Student: What stands out on this target, a GNAT family N-acetyltransferase from Halobacteriales, is a tyrosine on a helix at the centre of the site. The binder is a nanobody, and I have both starting sequences.
Target sequence: MVNFIPLVPESPAFERVIDCYRDVWASAGEGEARTSVAERFSAHATYPGYRGVVALATDPDELAAAGVEGEDEAVLGYCYGYASRPDQYYHGLLRESLPVEEGDRWLADCFEFVELGVHVGARERGLGSTLHDALLDGVENATSLLTTGVENDPARRFYERRGWDVVHEPFESDDGRPYVVMGRSLGQDAGAAGSDRGRV
Starting nanobody: QVQLQESGGGLVQAGGSLRLSCAGSGRDFGSFRVAWFRQAPGKEREFVSSIGSIKGSTVYRDSVKGRFTIARDNAANAVYLQMNSLKPEDTAVYYCAAARGPPPTEYWGQGTQVTVSS

In silico complex, binder last:
Amino acid sequence: MVNFIPLVPESPAFERVIDCYRDVWASAGEGEARTSVAERFSAHATYPGYRGVVALATDPDELAAAGVEGEDEAVLGYCYGYASRPDQYYHGLLRESLPVEEGDRWLADCFEFVELGVHVGARERGLGSTLHDALLDGVENATSLLTTGVENDPARRFYERRGWDVVHEPFESDDGRPYVVMGRSLGQDAGAAGSDRGRV
Amino acid sequence: QVQLQESGGGLVQAGGSLRLSCAGSGRDFGSFRVAWFRQAPGKEREFVSSIGSIKGSTVYRDSVKGRFTIARDNAANAVYLQMNSLKPEDTAVYYCAAARGPPPTEYWGQGTQVTVSS
């Protein structure tokens, strides 16, 4: 069985989450040092409203299905976010980069959806959808925002199917790639608690 | 890892000018977007300006557009905020922040005081 546990820096699973992140992004943004990733994830875990979830496999059948047989356990995916606050870098950048109306609508009471990654061997099995829903379940903020690559069509389709809309495109970046800001109203799903809206 | 050190703050009369500097450590500093934030007494910290690493794209808070100019010097591993036509409401501690991404990885300096007297 896949267990969903908190993403916390002091857990033995934390180091495996860092490895999973690096494997997920190896072809897209590699070159980031392992210690740099660990420091970022640890720093974010201290932010107000932080929530994090890890999908952990210890069952031999799940390990084999993910192509990690021979291990005692594996991180199959992870996600986290935190409350978007005016004193954070990214909140301030978004506020001044977005049209005023969009900034007012999306940033007043916002949960920043920061990371979602699924191990390559565990994709196409609904784990991304399960992690997404687990992260947002119980978030009391009115909205959520995320940022992903404009040309990352799989991610954009994944989020669109889960009720995310484009808020701003393009969002200028310094890595030579354009980004899109996507947003979701969280209050619209309150009356459907426990409802599964995700279909693969 | 990035460490940031601000300088150039001080006391200035209204209408005057100051130039703030943000010195970054490490060769990787040039790949970060750098921003200035400020915090006035009793207020939350607020965004002032940012500058990108590759294109040098700039963003300014509306209240400082036309008065403040952000610039970077990659050879010096530094970012500057030229502040002209200063007003008493610009009085604050100014913080430098460096970020990369999305999602942002951010590092903060310790701040430098700017005081604009009427």
Counting sequentially along each chain, that tyrosine is Y89. What surrounds it?

Tutor: Much of the nanobody does. In the starting model, binder residues A35, F37, A97, A99 and W108 all pack against the target's Y89, and binder E106 hydrogen-bonds to its backbone. Around that core the target is notably acidic: D174 and D175 lie in a loop to one side, E39 and E96 on helices. Binder R33 forms a salt bridge with D174, and binder R61 forms one with E96. The third CDR loop, CDR3, runs over Y90, H44 and R40. Keep in mind that a structure prediction model supplies both the poses and the verdicts on binding here; nothing has been measured.

Student: The starting design is the current lead, then. Take P102V, in CDR3: a rigid proline becomes a branched, greasy valine. Is the P102V variant predicted to be the better binder here?

Tutor: Yes, predicted better, and by a large margin, so V102 is carried forward. P102 packs on the target's T147 and Y179; V102 keeps both and adds Y90. Its neighbours settle differently too: P103 now reaches Y90 and E112 but leaves E115, and P104 gains Y89. A likely reason is that valine's greasy side chain suits the aromatic surface of the two tyrosines.

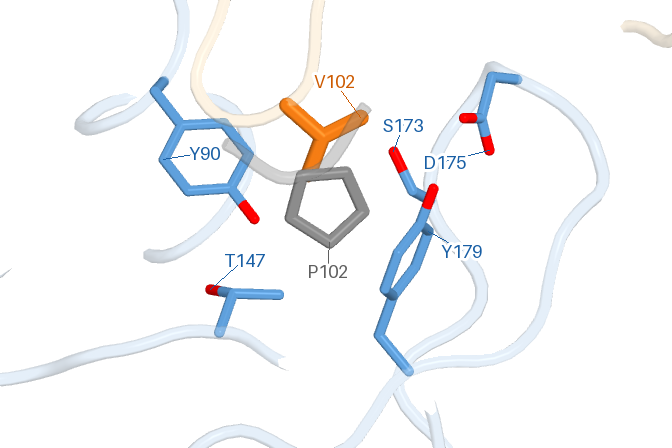
P102V, with the old side chain in gray, the new one in orange and the target's Y90, T147, S173, D175 and Y179 in blue. The close-ups each come from a single predicted structure, whose polar contacts are dashed; the description keeps to bonds found in a majority of the models.

Student: Next is R33P, in CDR1, which swaps a long, positively charged side chain for a short, neutral ring. How would you categorise it: affinity-enhancing, affinity-reducing or affinity-neutral?

Tutor: Affinity-reducing, by prediction, and strongly so. The current lead keeps R33. That arginine packs on the target's D174 and D175 and forms a salt bridge with D174. P33 only packs on D174. Proline has no charge to offer an acidic loop, which probably accounts for much of the loss.

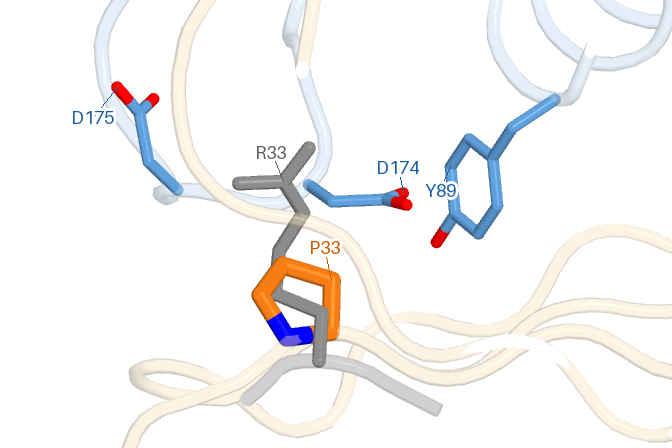
R33P beside the target's Y89, D174 and D175.

Student: Now R100D, in CDR3, turning a positive charge into a negative one. Tighter or looser binding after R100D?

Tutor: Looser, according to the model, so the mutation is dropped. R100 makes only slight contact with the target's E39 and R40, and D100 makes no steady contact at all. Elsewhere, binder R61 loses its salt bridge with E96 and E44 leaves P86, while T105 swaps its packing on A43 for a hydrogen bond to R40. One plausible factor is charge: an aspartate near the acidic E39 would be repelled, where an arginine would be attracted.

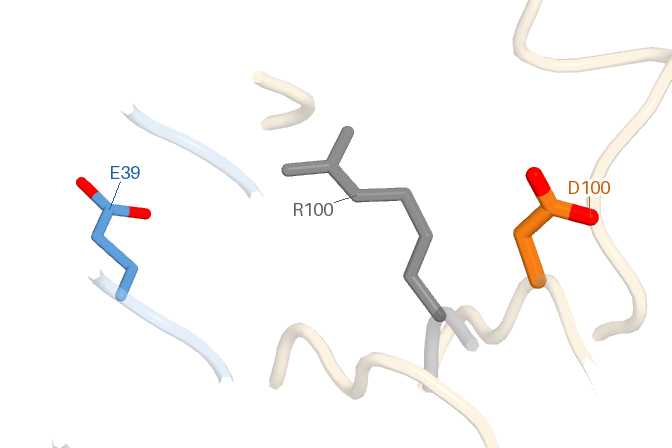
R100D beside the target's E39.

Student: P104F is also in CDR3, and it puts a large aromatic ring where a compact proline sits. Does P104F reduce the binder's affinity for the target?

Tutor: Yes, affinity seems to decrease in the prediction, and P104 stays. The surprise is that F104 loses none of its own contacts. Its backbone still hydrogen-bonds to the target's H44, and its side chain packs on Y89, Y90 and now L93. The losses are next door: V102 and P103 both come away from Y90, and P103 trades E112 for E115. Perhaps the bulky ring disturbs its neighbours more than its extra contact repays.

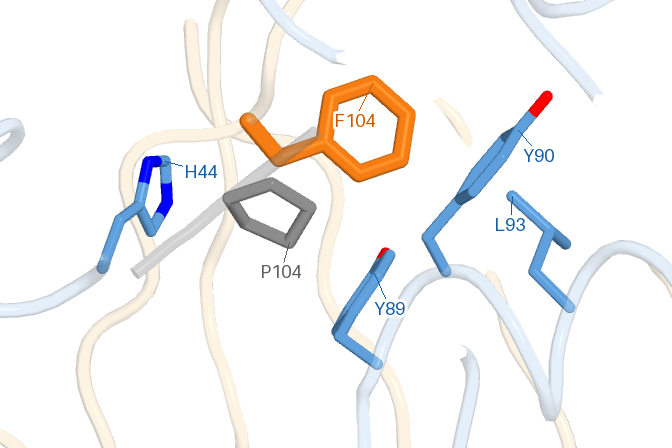
P104F beside the target's H44, Y89, Y90 and L93.

Student: What about P104Y, at the same position, again aromatic but with a hydroxyl group? Is the P104Y variant predicted to be the better binder here?

Tutor: No, predicted worse, this time by a wide margin. The current lead is unchanged. Y104 keeps the backbone hydrogen bond to the target's H44 and the packing on Y90, but gives up Y89. As with phenylalanine, V102 and P103 lose Y90, and P103 loses E112. The likely problem is again size, with a large ring crowding a tightly packed stretch of loop.

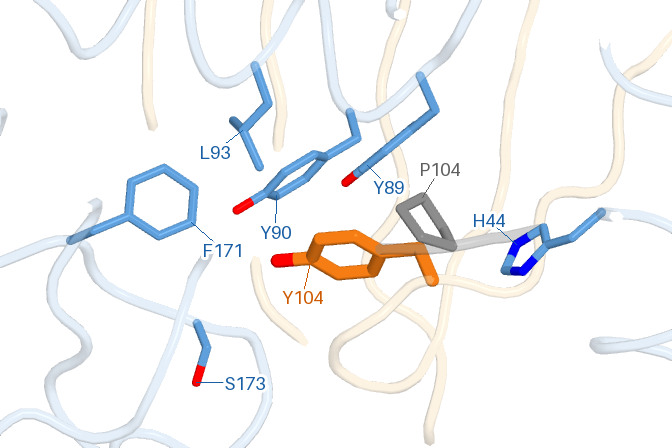
P104Y beside the target's H44, Y89, Y90, L93, F171 and S173.

Student: Y107I sits near the end of CDR3 and replaces an aromatic, hydroxyl-bearing side chain with a purely greasy one. Is it affinity-enhancing, affinity-reducing or affinity-neutral?

Tutor: Affinity-reducing, the model suggests, so Y107 remains. It has only a light touch on the target's E39, and I107 has no steady contact. V102 also loses its packing on Y90. Isoleucine has no polar group to offer a glutamate, which may be part of the explanation, though the direct contact at stake is small.

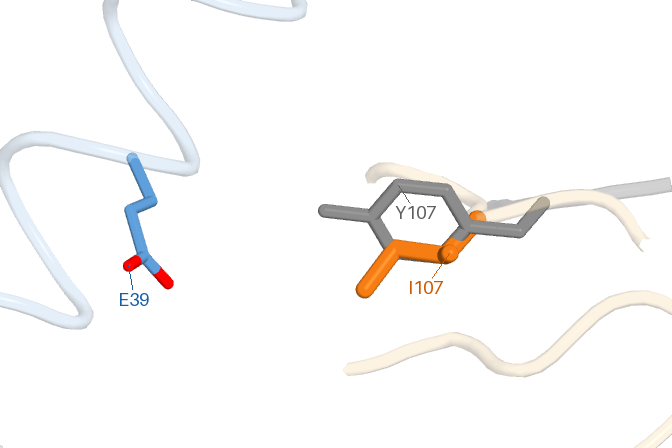
Y107I beside the target's E39.

Student: T105W, in CDR3, exchanges a small polar side chain for the largest one available. Tighter or looser binding after T105W?

Tutor: Looser by prediction, and by a lot; the lead keeps T105. The threonine packs on the target's R40, A43 and H44. With W105 the model cannot settle on a trustworthy binding arrangement, so there are no new contacts worth reading. Tryptophan is probably too big for the space that threonine fills.

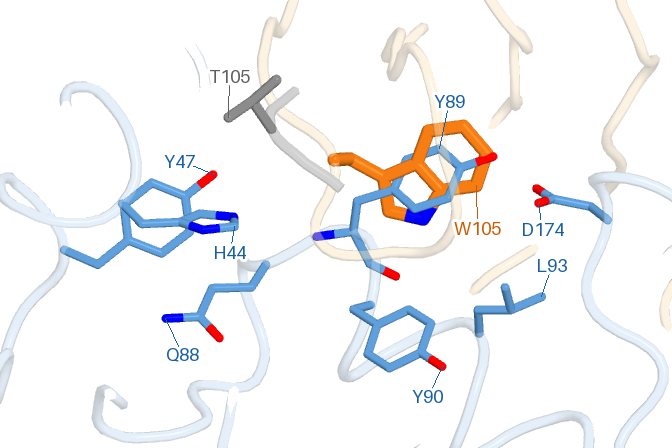
T105W, with the variant laid onto the earlier design's pose, beside the target's H44, Y47, Q88, Y89, Y90, L93 and D174.

Student: Back to position 104 with P104M, which brings a long, flexible, greasy side chain. Does P104M reduce the binder's affinity for the target?

Tutor: Yes, the predicted affinity seems to fall, and proline holds its place. M104 reproduces the contacts of P104 exactly: the backbone hydrogen bond to the target's H44 and the packing on Y89 and Y90. Around it, V102 and P103 lose Y90, and R33 no longer packs on D174. New contacts from R45 to the backbone of D87, K55 to E172 and P103 to E115 don't make up for that. Methionine's flexibility may hold the loop less firmly than proline does.

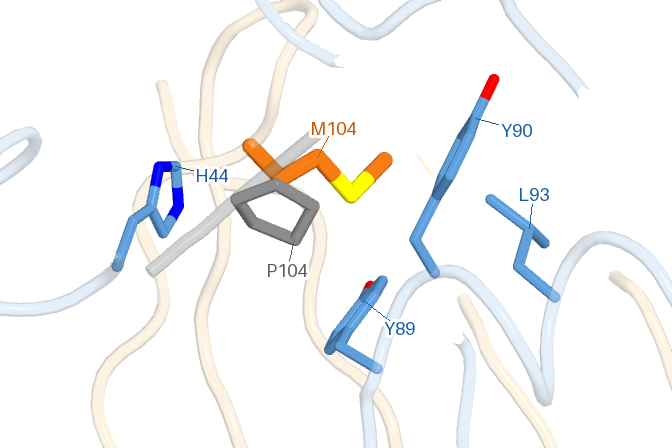
P104M beside the target's H44, Y89, Y90 and L93.

Student: I54Q moves to CDR2 and turns a greasy side chain into a polar one of similar length. Is the I54Q variant predicted to be the better binder here?

Tutor: Yes, predicted better, so the current lead now carries Q54 as well as V102. The contacts don't explain it. Neither I54 in the previous lead nor Q54 has a steady contact with the target, and the one change listed elsewhere is a loss, T105 leaving A43. At most, a polar side chain is more at ease than a greasy one where it faces water.

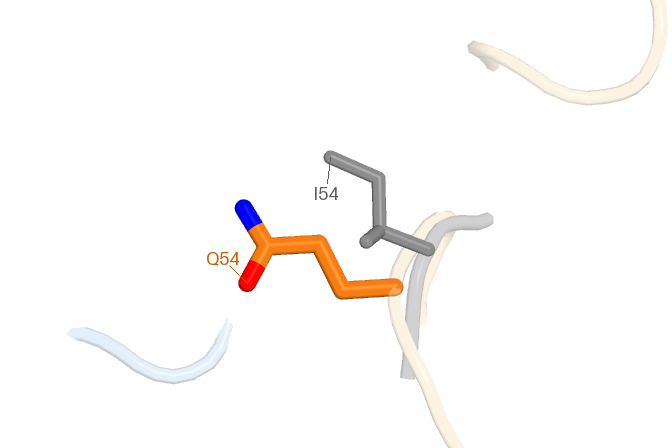
I54Q, with no target residue close enough to be drawn.

Student: R33T returns to CDR1. Threonine is short and uncharged, but it can still hydrogen-bond. How would you categorise this one?

Tutor: Affinity-reducing, as predicted, and R33 stays in the lead. T33 does engage the target's D174, with hydrogen bonds from both its backbone and its side chain. What goes is the salt bridge to D174 and the packing on D175. Binder S50 also lets go of D174, and A97 of Y89, while Q54 gains D174, K55 gains a salt bridge with E172 and V102 gains T147. Hydrogen bonds alone seem a poor substitute for a full positive charge here.

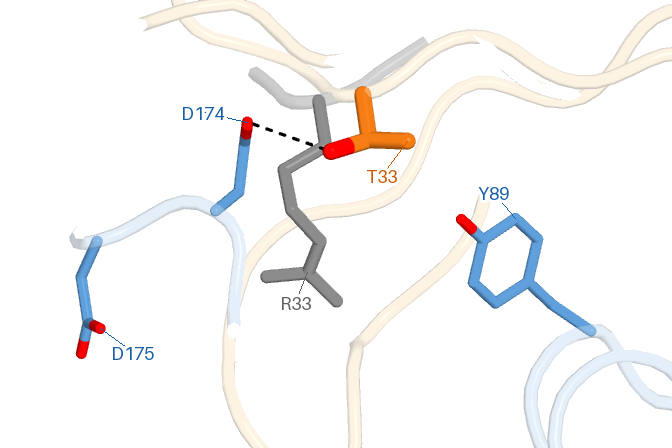
R33T beside the target's Y89, D174 and D175.

Student: E106W, in CDR3, replaces an acidic side chain with a large aromatic one, right by the central tyrosine. Tighter or looser binding after E106W?

Tutor: Looser, in the model's view, so E106 is kept. The glutamate hydrogen-bonds to the target's Y47 and to the backbone of Y89, and also packs on Y89. W106 retains only the packing, and the whole binder adopts a different pose. Tryptophan has no acidic group to replace those hydrogen bonds, which probably matters.

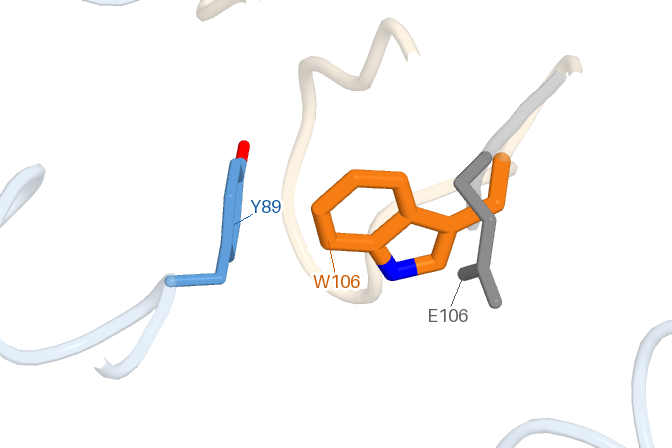
E106W, with the old binder laid onto the new pose, beside the target's Y89.

Student: R100K keeps the positive charge at position 100 but changes the group that carries it. Does R100K reduce the binder's affinity for the target?

Tutor: Yes, affinity is expected to decrease, and the lead still has R100. The arginine only grazes the target's S36 and R40, and K100 has no steady contact. So charge alone doesn't seem to be enough. Arginine's broader charged group, with more ways to hydrogen-bond, may suit this spot better.

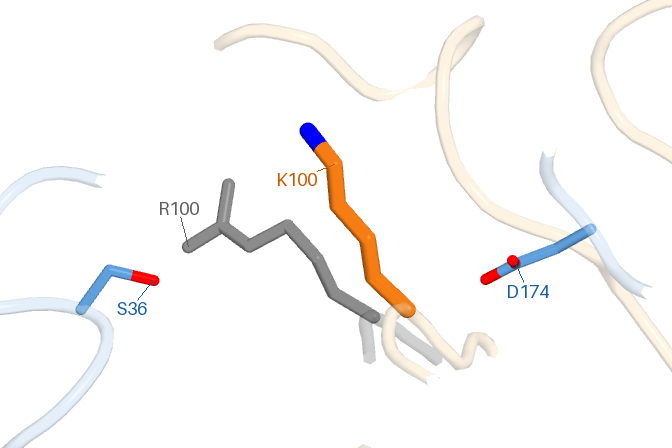
R100K beside the target's S36 and D174.

Student: S53R, in CDR2, replaces a small polar side chain with a long, positive one. Is the S53R variant predicted to be the better binder here?

Tutor: Yes, predicted better. The current lead now holds V102, Q54 and R53. Position 53 has no steady contact with the target before or after, so the gain isn't a direct one. The visible change is in CDR3, where R100 now hydrogen-bonds to the target's S36 and forms a salt bridge with E39. How R53 might cause that isn't clear; an added positive charge may simply favour an acidic target surface.

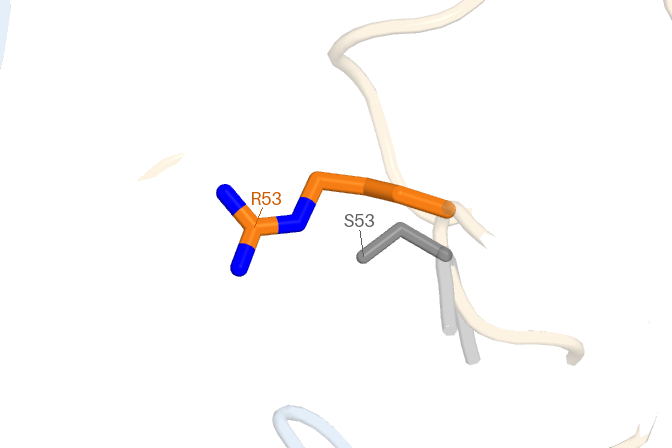
S53R, with no target residue close enough to be drawn.

Student: G101R, in CDR3, puts a long, charged side chain where there was none. Affinity-enhancing, affinity-reducing or affinity-neutral?

Tutor: Affinity-reducing, by prediction, and severely; G101 stays. Yet R101 gains plenty: a salt bridge with the target's E112, a hydrogen bond to T147, packing on Y90 and T147, and a backbone hydrogen bond to Y90. G101 barely meets R40. But the pose shifts, and R33 loses its salt bridge with D174 and its packing on D175. Such a large side chain probably makes room for itself at the expense of contacts already in place.

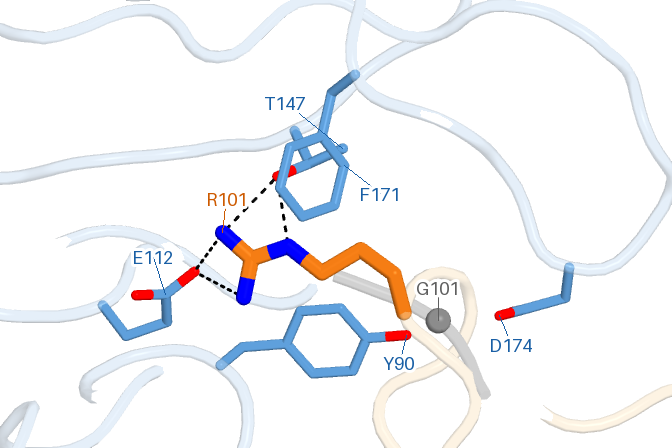
G101R, with the old binder laid onto the new pose, beside the target's Y90, E112, T147, F171 and D174.

Student: T105H offers position 105 a mid-sized ring that can hydrogen-bond. Tighter or looser binding after T105H?

Tutor: Looser, the prediction says, and T105 remains. H105 still packs on the target's A43 and gains a hydrogen bond to Y47, but leaves R40. Nearby, R100 loses its salt bridge with E39, and V102 loses Y90 and D175. New contacts from R33 to S173, F47 to G92 and V59 to L93 don't offset this. The larger ring may push the loop out of its preferred arrangement.

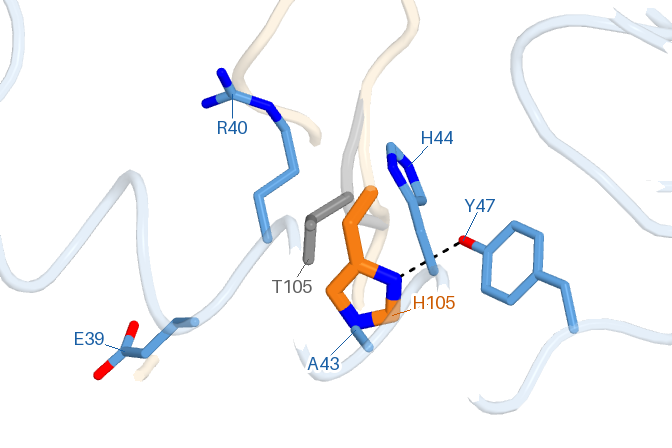
T105H beside the target's E39, R40, A43, H44 and Y47.

Student: P104L tries a branched, greasy side chain of moderate size at 104. Does P104L reduce the binder's affinity for the target?

Tutor: Yes, the modelled affinity drops sharply, so P104 stays put. L104 has the same direct contacts as proline: the backbone hydrogen bond to the target's H44 and the packing on Y89 and Y90. The damage shows elsewhere. R100 loses both S36 and E39, and V102 loses Y90. Losing proline's rigidity could be what lets the loop drift.

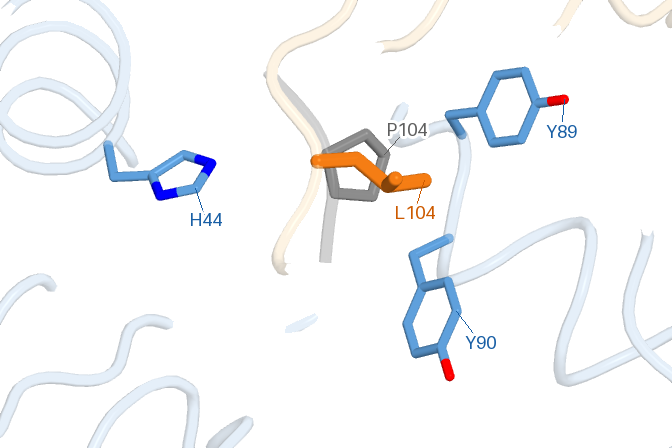
P104L beside the target's H44, Y89 and Y90.

Student: And Y107H, which swaps the tyrosine for a smaller, polar ring. Is the Y107H variant predicted to be the better binder here?

Tutor: No, predicted much worse, and Y107 is retained. In the current lead, Y107 hydrogen-bonds to the target's E39, while H107 has no steady contact. R100 also loses S36 and E39, V102 loses Y90, and binder D62 comes close to E96, a like charge. Histidine's shorter side chain may simply not reach the glutamate.

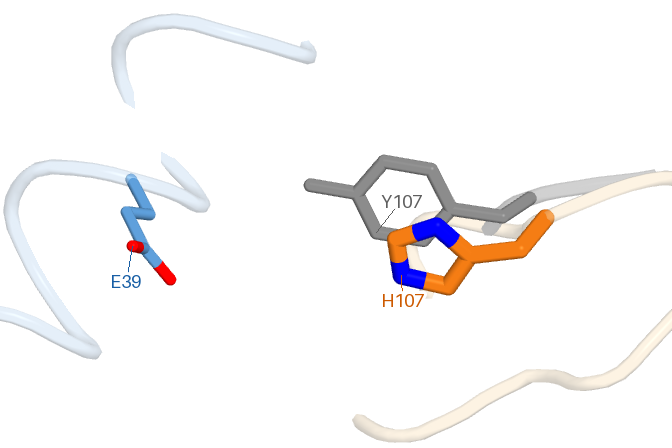
Y107H beside the target's E39.

Student: So which design is the overall best?

Tutor: The one carrying P102V, I54Q and S53R, predicted to bind far better than the start, with a confidently modelled interface.
Final nanobody: QVQLQESGGGLVQAGGSLRLSCAGSGRDFGSFRVAWFRQAPGKEREFVSSIGRQKGSTVYRDSVKGRFTIARDNAANAVYLQMNSLKPEDTAVYYCAAARGVPPTEYWGQGTQVTVSS

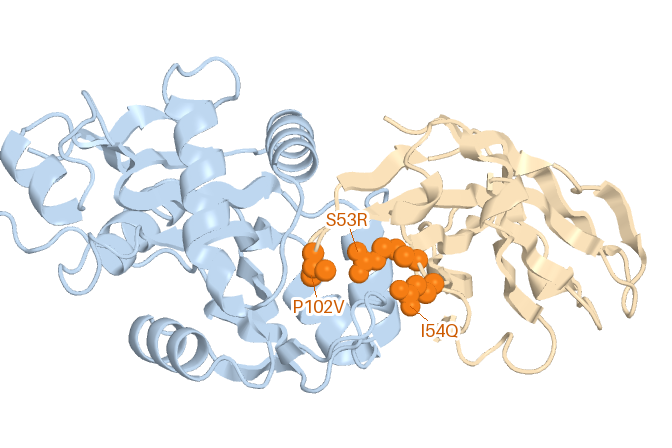
The whole final complex, with the target in pale blue, the binder in pale orange and the side chains that differ from the start as orange spheres.

Student: What does this target want from a binder, then?

Tutor: The predictions favor a compact, mostly greasy centre around the target's Y89, ringed by well-placed charges. A35, F37, A97, A99 and W108 supply the packing. At 106 an acid is favored, since it hydrogen-bonds to Y47 and the backbone of Y89; tryptophan there only packs.

Position 33 calls for arginine facing D174 and D175, as both proline and threonine are predicted to be weaker. Position 100 also favors arginine, near S36 and E39: aspartate has the wrong charge, and lysine falls short despite the right one. Tyrosine is the best of the three residues tried at 107, beside E39.

In CDR3, valine at 102 is favored over proline, against Y90 and Y179. Proline at 104 outdoes phenylalanine, tyrosine, methionine and leucine, although all four keep the backbone hydrogen bond to H44. In each case V102 loses Y90, so judge a mutation there by its neighbours as well. Keep 105 small, and avoid a bulky arginine at 101, where new contacts come at the cost of the R33 salt bridge.

Finally, glutamine at 54 and arginine at 53 are predicted to help without touching the target. Polar or positive side chains at that edge look worth trying, but the reason remains uncertain.